# A Basic, Part-Greasy Surface: Minibinder Mutants against a DUF6265 Domain-Containing Protein

The target is a DUF6265 domain-containing protein from Myxococcia. The chosen site poses a mixed chemical problem. Arginines and lysines give it a strong positive character, yet nonpolar and aromatic side chains lie between them, and a few acidic residues interrupt the pattern. A binder must answer charge with charge, cover the greasy patches, and bring its backbone close enough to pair with the target's strands.

Structures and binding outcomes alike are computed here, not measured, and either may be wrong.

Target sequence: MQLAGLLVLILAAPAAPLPDKVSQLQWLAGAWEGDDGGTWNEEVWAAPRGGLMLAYHRDTRQGRAVGFEFLRIEETPAGLVYRPLPGGHAGTDFKLVEAGPGRAVFESGLEFPRRVLYWREGETLHARIEGTRAGKPASKEWVWRPVASDRKTAR

Starting minibinder, 71 residues: MKYTLEEMYAIAEEAKKNLENFKDVLEELFEENGYELYLQEAIIFAESSEEYTGEEIVQAGVDFYNKYYKQ

Predicted complex (target, then binder):
Amino acid sequence: MQLAGLLVLILAAPAAPLPDKVSQLQWLAGAWEGDDGGTWNEEVWAAPRGGLMLAYHRDTRQGRAVGFEFLRIEETPAGLVYRPLPGGHAGTDFKLVEAGPGRAVFESGLEFPRRVLYWREGETLHARIEGTRAGKPASKEWVWRPVASDRKTAR
Amino acid sequence: MKYTLEEMYAIAEEAKKNLENFKDVLEELFEENGYELYLQEAIIFAESSEEYTGEEIVQAGVDFYNKYYKQ
Repeated sequence: MQLAGLLVLILAAPAAPLPDKVSQLQWLAGAWEGDDGGTWNEEVWAAPRGGLMLAYHRDTRQGRAVGFEFLRIEETPAGLVYRPLPGGHAGTDFKLVEAGPGRAVFESGLEFPRRVLYWREGETLHARIEGTRAGKPASKEWVWRPVASDRKTAR
Repeated sequence: MKYTLEEMYAIAEEAKKNLENFKDVLEELFEENGYELYLQEAIIFAESSEEYTGEEIVQAGVDFYNKYYKQ
């Protein structure tokens, strides 16, 4: 009886195929915000539609914008691709390389960021970038919550 | 008031030694030189590793400007 072989199959379950449809990233859609040491972050992902997810990111300090980017995730023949436009200008593409329930990892050829990660924990969305910079390990994480429904816009 | 790059490096390095108001000091330096939309890159760089100097942090923001906005 091959009980050890069954345990190996249970313990080493084959990796699920990577998502290749934006609908499989529905968990990322929403309006997200947080305060990171006095910098207010906002990142908004539109619902997946038509092979595309569109997004923007804005950072504000003391009532002034201090950074922004547009982002999209596209279905391509080679899989899902995360395409940031920092400051509205073309950036480097990141290919989806790892995924799980409520989790996605995108990777570029850059030293930093080499990887962009998103994952859900409860109501929160975590985002992280990581890699090396000038030969040193580098990373940054954010933890965001959905924009409160009662939050009022500035008049 | 504008700062030269050398002045920005020195001010950022001194502020880095004192954790109070470091981001606010970077903000003033970038705002006074017209770089406020590039401040977040410098902040991300500063927060991604404790090993960076004030010069490296300021230069990350300036490099972001040169790479993406001067093209």

In the starting model, the binder's helix 2 offers Asp24, Glu27 and Glu31 to the target's Arg61 and Arg64. Leu37 and Leu39 cover the target's Ala65 and Val66, while Gln40 and Ser48 pair through their backbones with the target's Val66 and Ser139. Helix 4 places Phe64 and Tyr68 near the target's Pro86 and His89.

## D24P/S48P/S49Q

Against the target, the D24P/S48P/S49Q mutant is predicted to perform worse than the best design so far, which remains the start. Asp24 forms a salt bridge with the target's Arg61, Ser48 touches Ala138 and Ser139 and pairs with the latter through its backbone, and Ser49 only grazes Pro137. None of the replacements is placed reliably. Proline fits poorly within a helix, where both Asp24 and Ser48 sit, so a disturbed backbone may contribute.

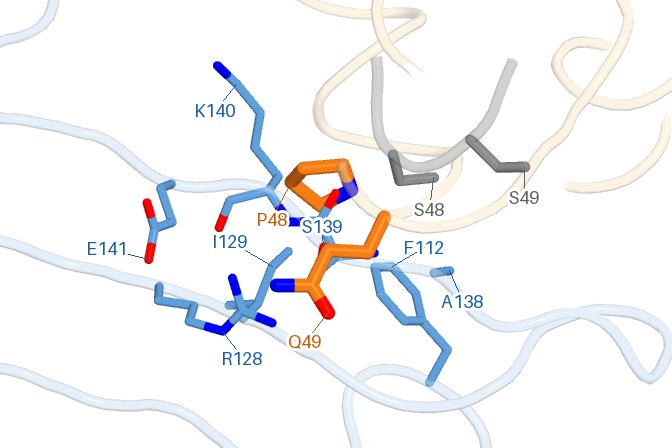
Close-up of S48P and S49Q near the target's Phe112, Ala138, Ser139 and Lys140, with the old side chains gray, the new ones orange and the target's residues blue. The close-ups each come from a single predicted structure, whose polar contacts are dashed; the discussion ignores those that don't recur across predictions.

## K23Y/L39F/Q40K

K23Y/L39F/Q40K leaves the binder weaker, by prediction, and is set aside. Lys23 skirts the target's Asp36, Gly37 and Arg61; Leu39 covers Val66; Gln40 lies against Asp59 and shares a backbone pairing with Val66. The model gives no trustworthy position for the new side chains. Phenylalanine is bulkier than leucine and may crowd Val66, but the three mutations cannot be separated.

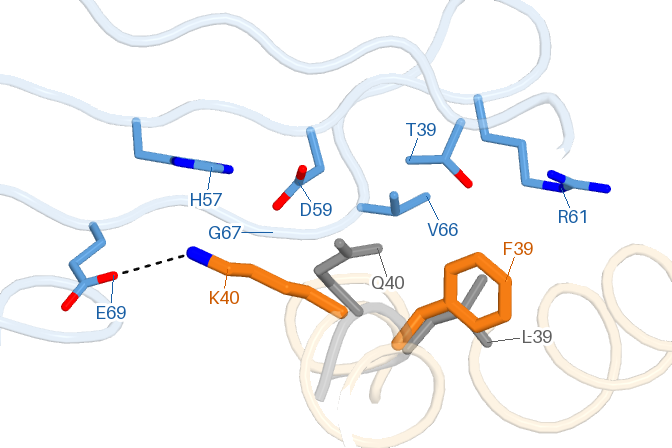
Close-up of L39F and Q40K near the target's Asp59, Arg61, Val66 and Gly67.

## E31I/L37M/E47S

Here the E31I/L37M/E47S mutant is examined. Predicted binding to the target is about unchanged by it, and the best design so far stands. Glu31 forms a salt bridge with the target's Arg64, and Leu37 covers Ala65. Glu47 has a divided role, bridging to Lys140 while sitting close to the like-charged Asp36. Losing that repulsion may offset some lost attraction, though the new contacts are too uncertain to confirm it.

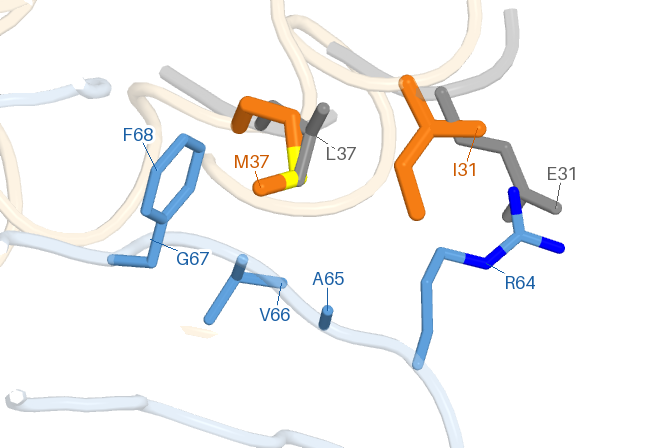
Close-up of E31I and L37M near the target's Arg64, Ala65, Val66 and Phe68.

## K67N

Against the target, the K67N mutant is predicted to perform better than the best design so far, and its mutation is carried forward. Residue 67, in helix 4, has no lasting contact with the target before or after the change. Nearby, the binder's Phe64 gains contact with the target's Gly87, while Tyr68 loses Pro86. These small shifts do not explain the gain.

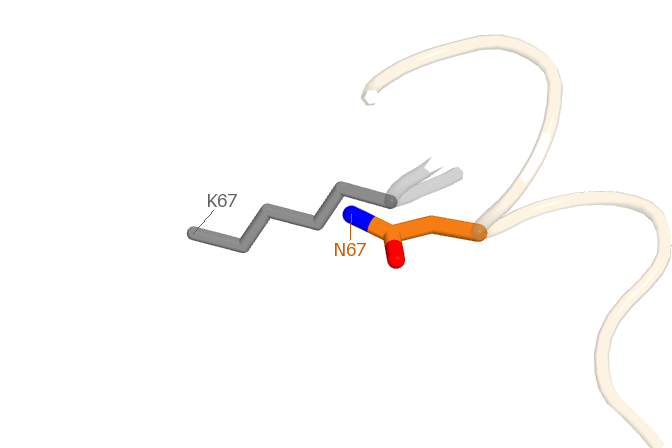
Close-up of K67N, with no target residue close enough to be drawn.

## K23D/D24Y/E51D

K23D/D24Y/E51D leaves the binder far weaker in the prediction, and the best design so far is kept. Lys23 hydrogen-bonds to the backbone of the target's Gly37, although it also lies near the like-charged Arg61. Asp24 bridges to Arg61 and hydrogen-bonds to Gln62, and Glu51 bridges to Lys136. The replacements have no dependable placement. Tyrosine carries no negative charge to offer Arg61, a likely part of the cost.

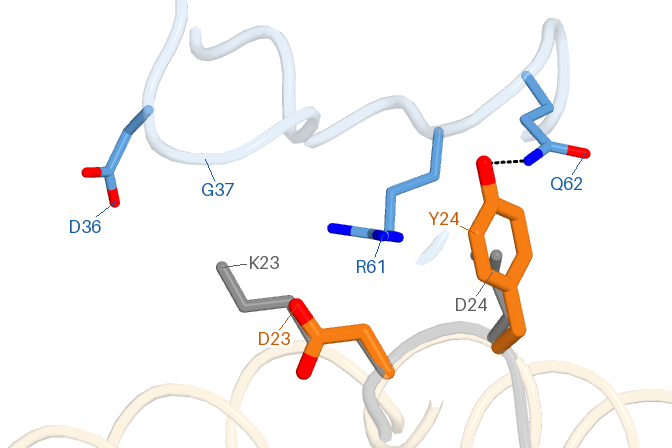
Close-up of K23D and D24Y near the target's Asp36, Gly37, Arg61 and Gln62.

## L37A/Y38Q

Here the L37A/Y38Q mutant is examined. Binding to the target is predicted to be diminished by it, so neither mutation is kept. Leu37 covers the target's Ala65 from a loop, and neighboring Tyr38 skims Val66. Neither new side chain is modelled with confidence. Both changes reduce the nonpolar surface available to this greasy strand, which may account for the loss.

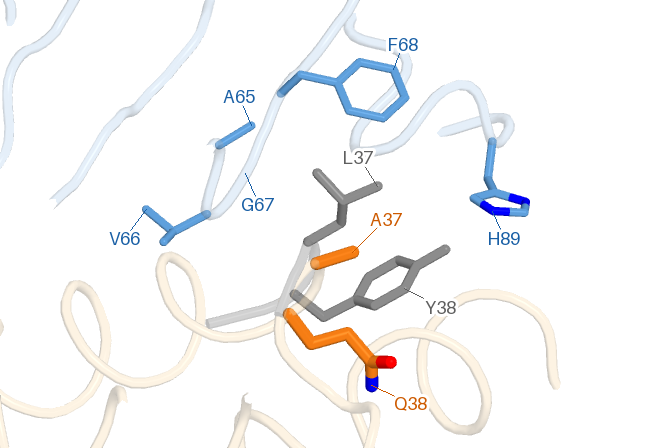
Close-up of L37A and Y38Q near the target's Ala65, Val66, Gly67 and Phe68.

## K23Q/L37N

Against the target, the K23Q/L37N mutant is expected to perform far worse than the best design so far, which is retained. The mutations affect Lys23, with its hydrogen bond to the backbone of the target's Gly37, and Leu37, with its cover over Ala65. The modelled positions of both replacements are unreliable. Asparagine puts a polar group where leucine met a nonpolar surface, a plausible but unisolated cause.

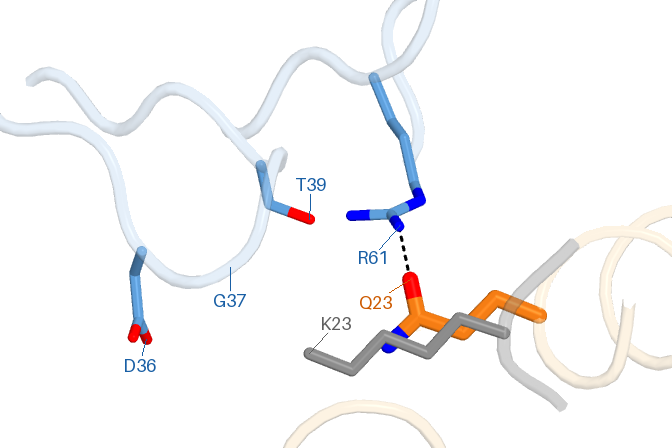
Close-up of K23Q near the target's Asp36, Gly37, Thr39 and Arg61.

## E27D/E31F/F45L

E27D/E31F/F45L leaves the binder stronger, according to the prediction, and all three mutations are carried forward. Glu27 bridged to the target's Arg61 and hydrogen-bonded to Gln62; Asp27 bridges to both Arg61 and Arg64. Phe31 gives up Glu31's salt bridge but still lies over Arg64. Leu45 meets Phe112, where Phe45 had met Arg133, and the binder's Glu56 now bridges to Arg133. Asp27's second charge pairing may compensate for the one lost at 31.

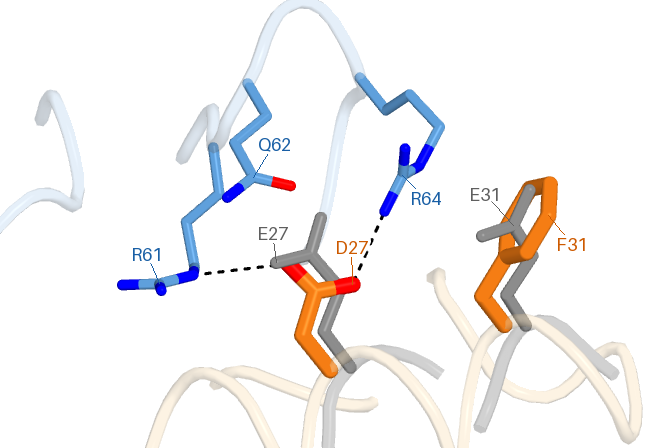
Close-up of E27D and E31F near the target's Arg61, Gln62 and Arg64.

## Y52F/F64L

Here the Y52F/F64L mutant is examined. Predicted binding to the target is enhanced by it, and both mutations join the best design so far. Tyr52 touched the target's Arg133; Phe52 reaches Phe112 as well. Leu64 keeps Phe64's contact with Pro86. Elsewhere, the binder's Gln40 gains Val66 and Asn67 gains His89. Without tyrosine's hydroxyl, Phe52 may suit the aromatic Phe112 better.

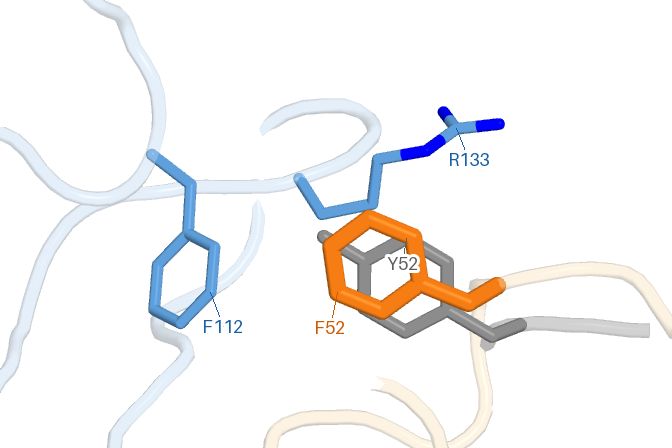
Close-up of Y52F near the target's Phe112 and Arg133.

## E36G

Against the target, the E36G mutant is predicted to perform on a par with the best design so far, so the glutamate stays. Glu36 only brushes the target's Ala65, Val66 and Gly67, and Gly36 still brushes the first two. Since the original side chain makes so little contact, its removal may simply matter little.

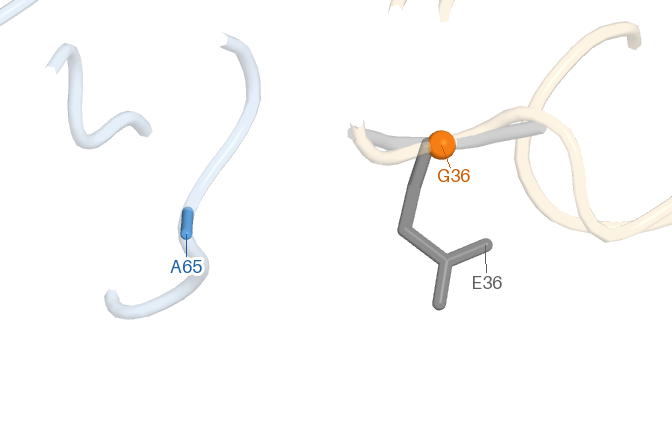
Close-up of E36G near the target's Ala65.

## S48Q

S48Q leaves the binder far weaker, the model predicts, and is not kept. Ser48 touches the target's Phe112 and pairs with Ser139 backbone to backbone. The side chain of Gln48 instead hydrogen-bonds to the backbones of Pro137 and Ser139 and rests on Ala138. Meanwhile the binder's Lys23 loses its hydrogen bond to Gly37, and Gln40 leaves Val66. The longer side chain probably disturbs a close fit, and its new hydrogen bonds do not compensate.

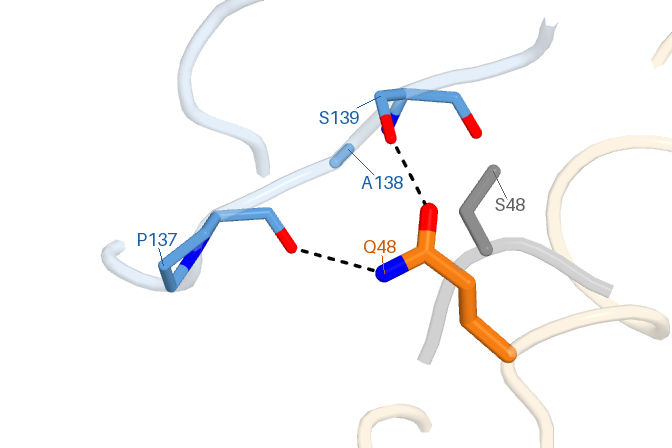
Close-up of S48Q near the target's Pro137, Ala138 and Ser139, with the old binder laid onto the new pose.

## Q40S/E50P/E51Y

Here the Q40S/E50P/E51Y mutant is examined. Binding to the target is predicted to be enhanced by it, and the three mutations are carried forward. Ser40 keeps Gln40's contacts with the target's Asp59 and Val66, including the backbone pairing, and adds a hydrogen bond to Asp59. Residue 50 has no lasting contact either way. Tyr51 loses Glu51's salt bridge with Lys136 but still touches Lys136 and Ala134. Serine's small polar side chain may suit the space beside Asp59, though its share of the gain is unknown.

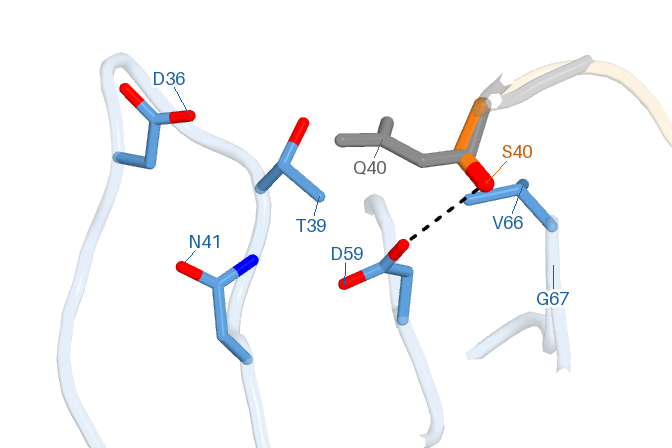
Close-up of Q40S near the target's Asp36, Asp59, Val66 and Gly67.

## S40W

Against the target, the S40W mutant is predicted to perform far worse than the best design so far, and Ser40 remains. That serine hydrogen-bonds to the target's Asp59 and pairs with Val66 through its backbone. Trp40 has no reliable modelled position. With only one mutation made, the loss belongs to this change, and tryptophan's bulk is the likeliest reason.

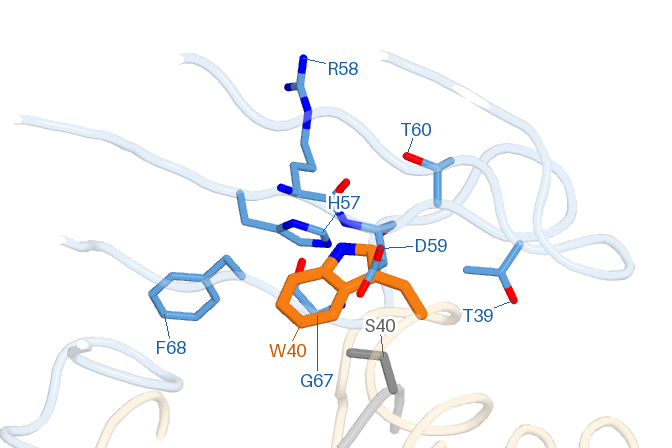
Close-up of S40W near the target's Asp59, Thr60, Gly67 and Phe68, with the mutant laid onto the earlier design's pose.

## D24S/L45M/L64H

D24S/L45M/L64H leaves the binder weaker, by prediction, and is dropped. Ser24 loses Asp24's salt bridge with the target's Arg61, Met45 loses Leu45's contact with Phe112, and His64 still touches Pro86. The binder's Asp27 also loses its bridge to Arg64, while Ile43 gains contact with Arg61. Serine has no charge to pair with arginine, which may explain part of the decline.

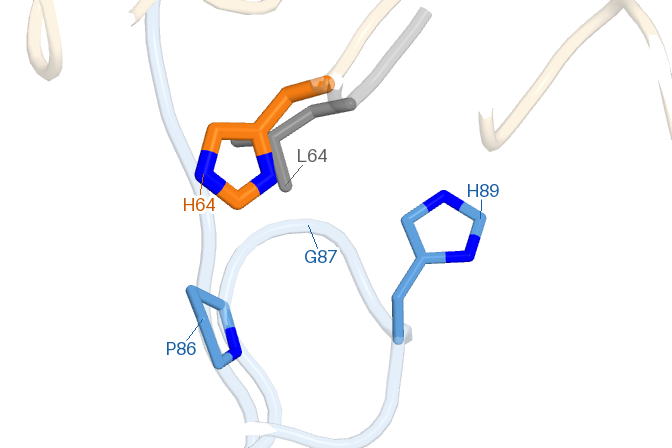
Close-up of L64H near the target's Pro86, Gly87 and His89.

## D24T/L39E/E56K

Here the D24T/L39E/E56K mutant is examined. Binding to the target is predicted to be greatly diminished by it, and the best design so far is unchanged. Asp24 bridges to the target's Arg61, Leu39 covers Val66 and pairs with its backbone, and Glu56 bridges to Arg133. The replacements cannot be placed with confidence. Lysine at 56 would set positive charge against positive charge, one possible cause among three.

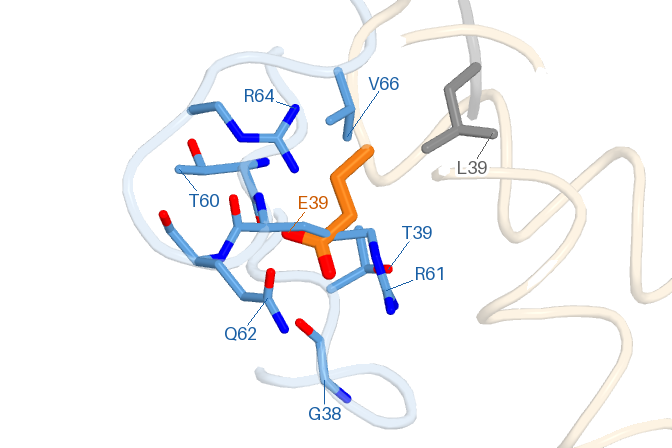
Close-up of L39E near the target's Thr39, Arg61, Arg64 and Val66, with the mutant laid onto the earlier design's pose.

## F31Q/E36L

Against the target, the F31Q/E36L mutant is predicted to perform far worse than the best design so far, so neither mutation is adopted. Phe31 lies over the target's Arg64, while Glu36 brushes Arg64, Ala65 and Val66. Neither Gln31 nor Leu36 holds a lasting contact, and the whole binder shifts on the target. Losing the aromatic surface at 31 may contribute, but the paired mutations leave the cause open.

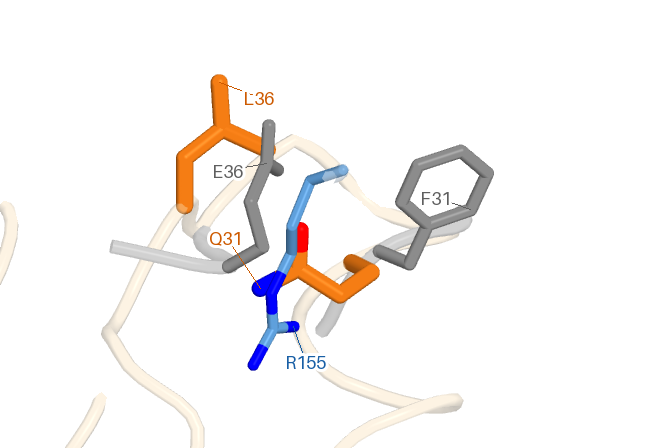
Close-up of F31Q and E36L near the target's Arg155, with the old binder laid onto the new pose.

## D24E/D27E

D24E/D27E leaves the binder about equally good in the prediction, and the aspartates stay. Glu24 only grazes the target's Arg61, whereas Asp24 bridged to it. Glu27 keeps the bridge to Arg61 but loses the one to Arg64. The binder's Phe31 gains Val66, while Leu37 loses its backbone pairing with Gly67. Both mutations preserve negative charge, which may be why the balance holds.

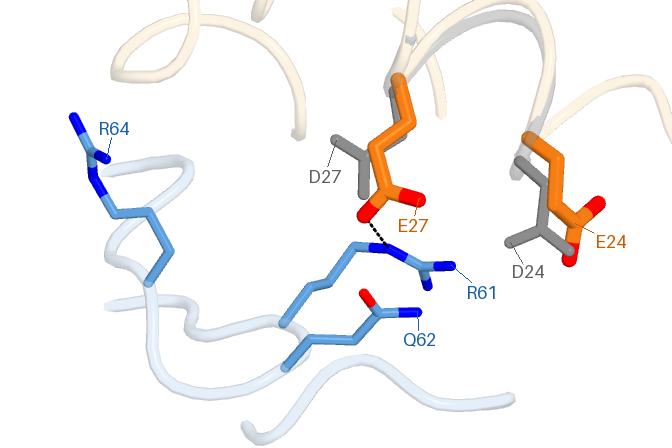
Close-up of D24E and D27E near the target's Arg61, Gln62 and Arg64.

## The Best Design Overall

The overall best is the Q40S/E50P/E51Y mutant, which also carries K67N, E27D/E31F/F45L and Y52F/F64L. It is predicted to bind far better than the start, and its interface is modelled with confidence.

Final sequence: MKYTLEEMYAIAEEAKKNLENFKDVLDELFFENGYELYLSEAIILAESSPYFTGEEIVQAGVDLYNNYYKQ

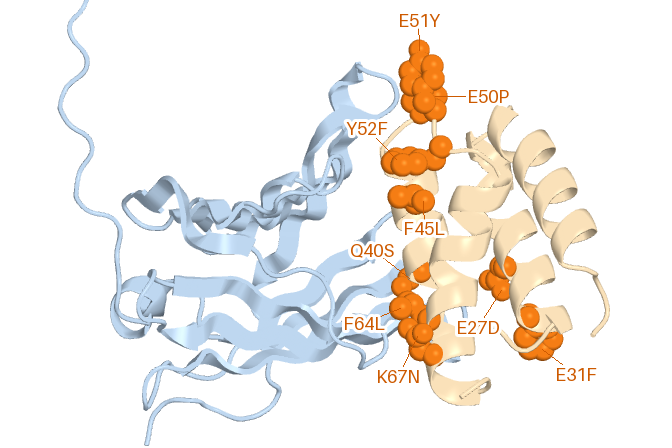
The whole final complex, with the target pale blue, the binder pale orange, and the side chains that differ from the start shown as orange spheres.

## What This Target Wants from a Binder

The predictions favor acidic side chains at binder positions 24 and 27, facing the target's Arg61 and Arg64. Every mutant that removes the acid at 24 fares worse, though always alongside other mutations, while glutamate at both positions holds level. Glu56 appears useful opposite Arg133. Lys23 is best left alone: each mutant that replaces it does worse, again in company.

Nonpolar side chains suit positions 37 and 39, over the target's Ala65 and Val66. Methionine at 37 appears in a mutant that holds level, whereas alanine and asparagine appear in losing ones. Leucine at 45, phenylalanine at 52 and leucine at 64 belong to improved mutants and address Phe112, Arg133 and Pro86. Phenylalanine at 31 also arrives with a gain, but its own share is unresolved.

The clearest warnings concern close-fitting positions. Position 40 favors a small polar side chain beside Asp59, and tryptophan alone is predicted to be very costly there. Serine is preferred at 48, where glutamine alone is just as discouraging despite its new hydrogen bonds. Position 36 tolerates glycine, and asparagine at 67 helps for reasons the contacts do not reveal. Overall, the predictions favor matching the target's positive charge, covering its greasy strand, and keeping bulk away from places where the two backbones pair.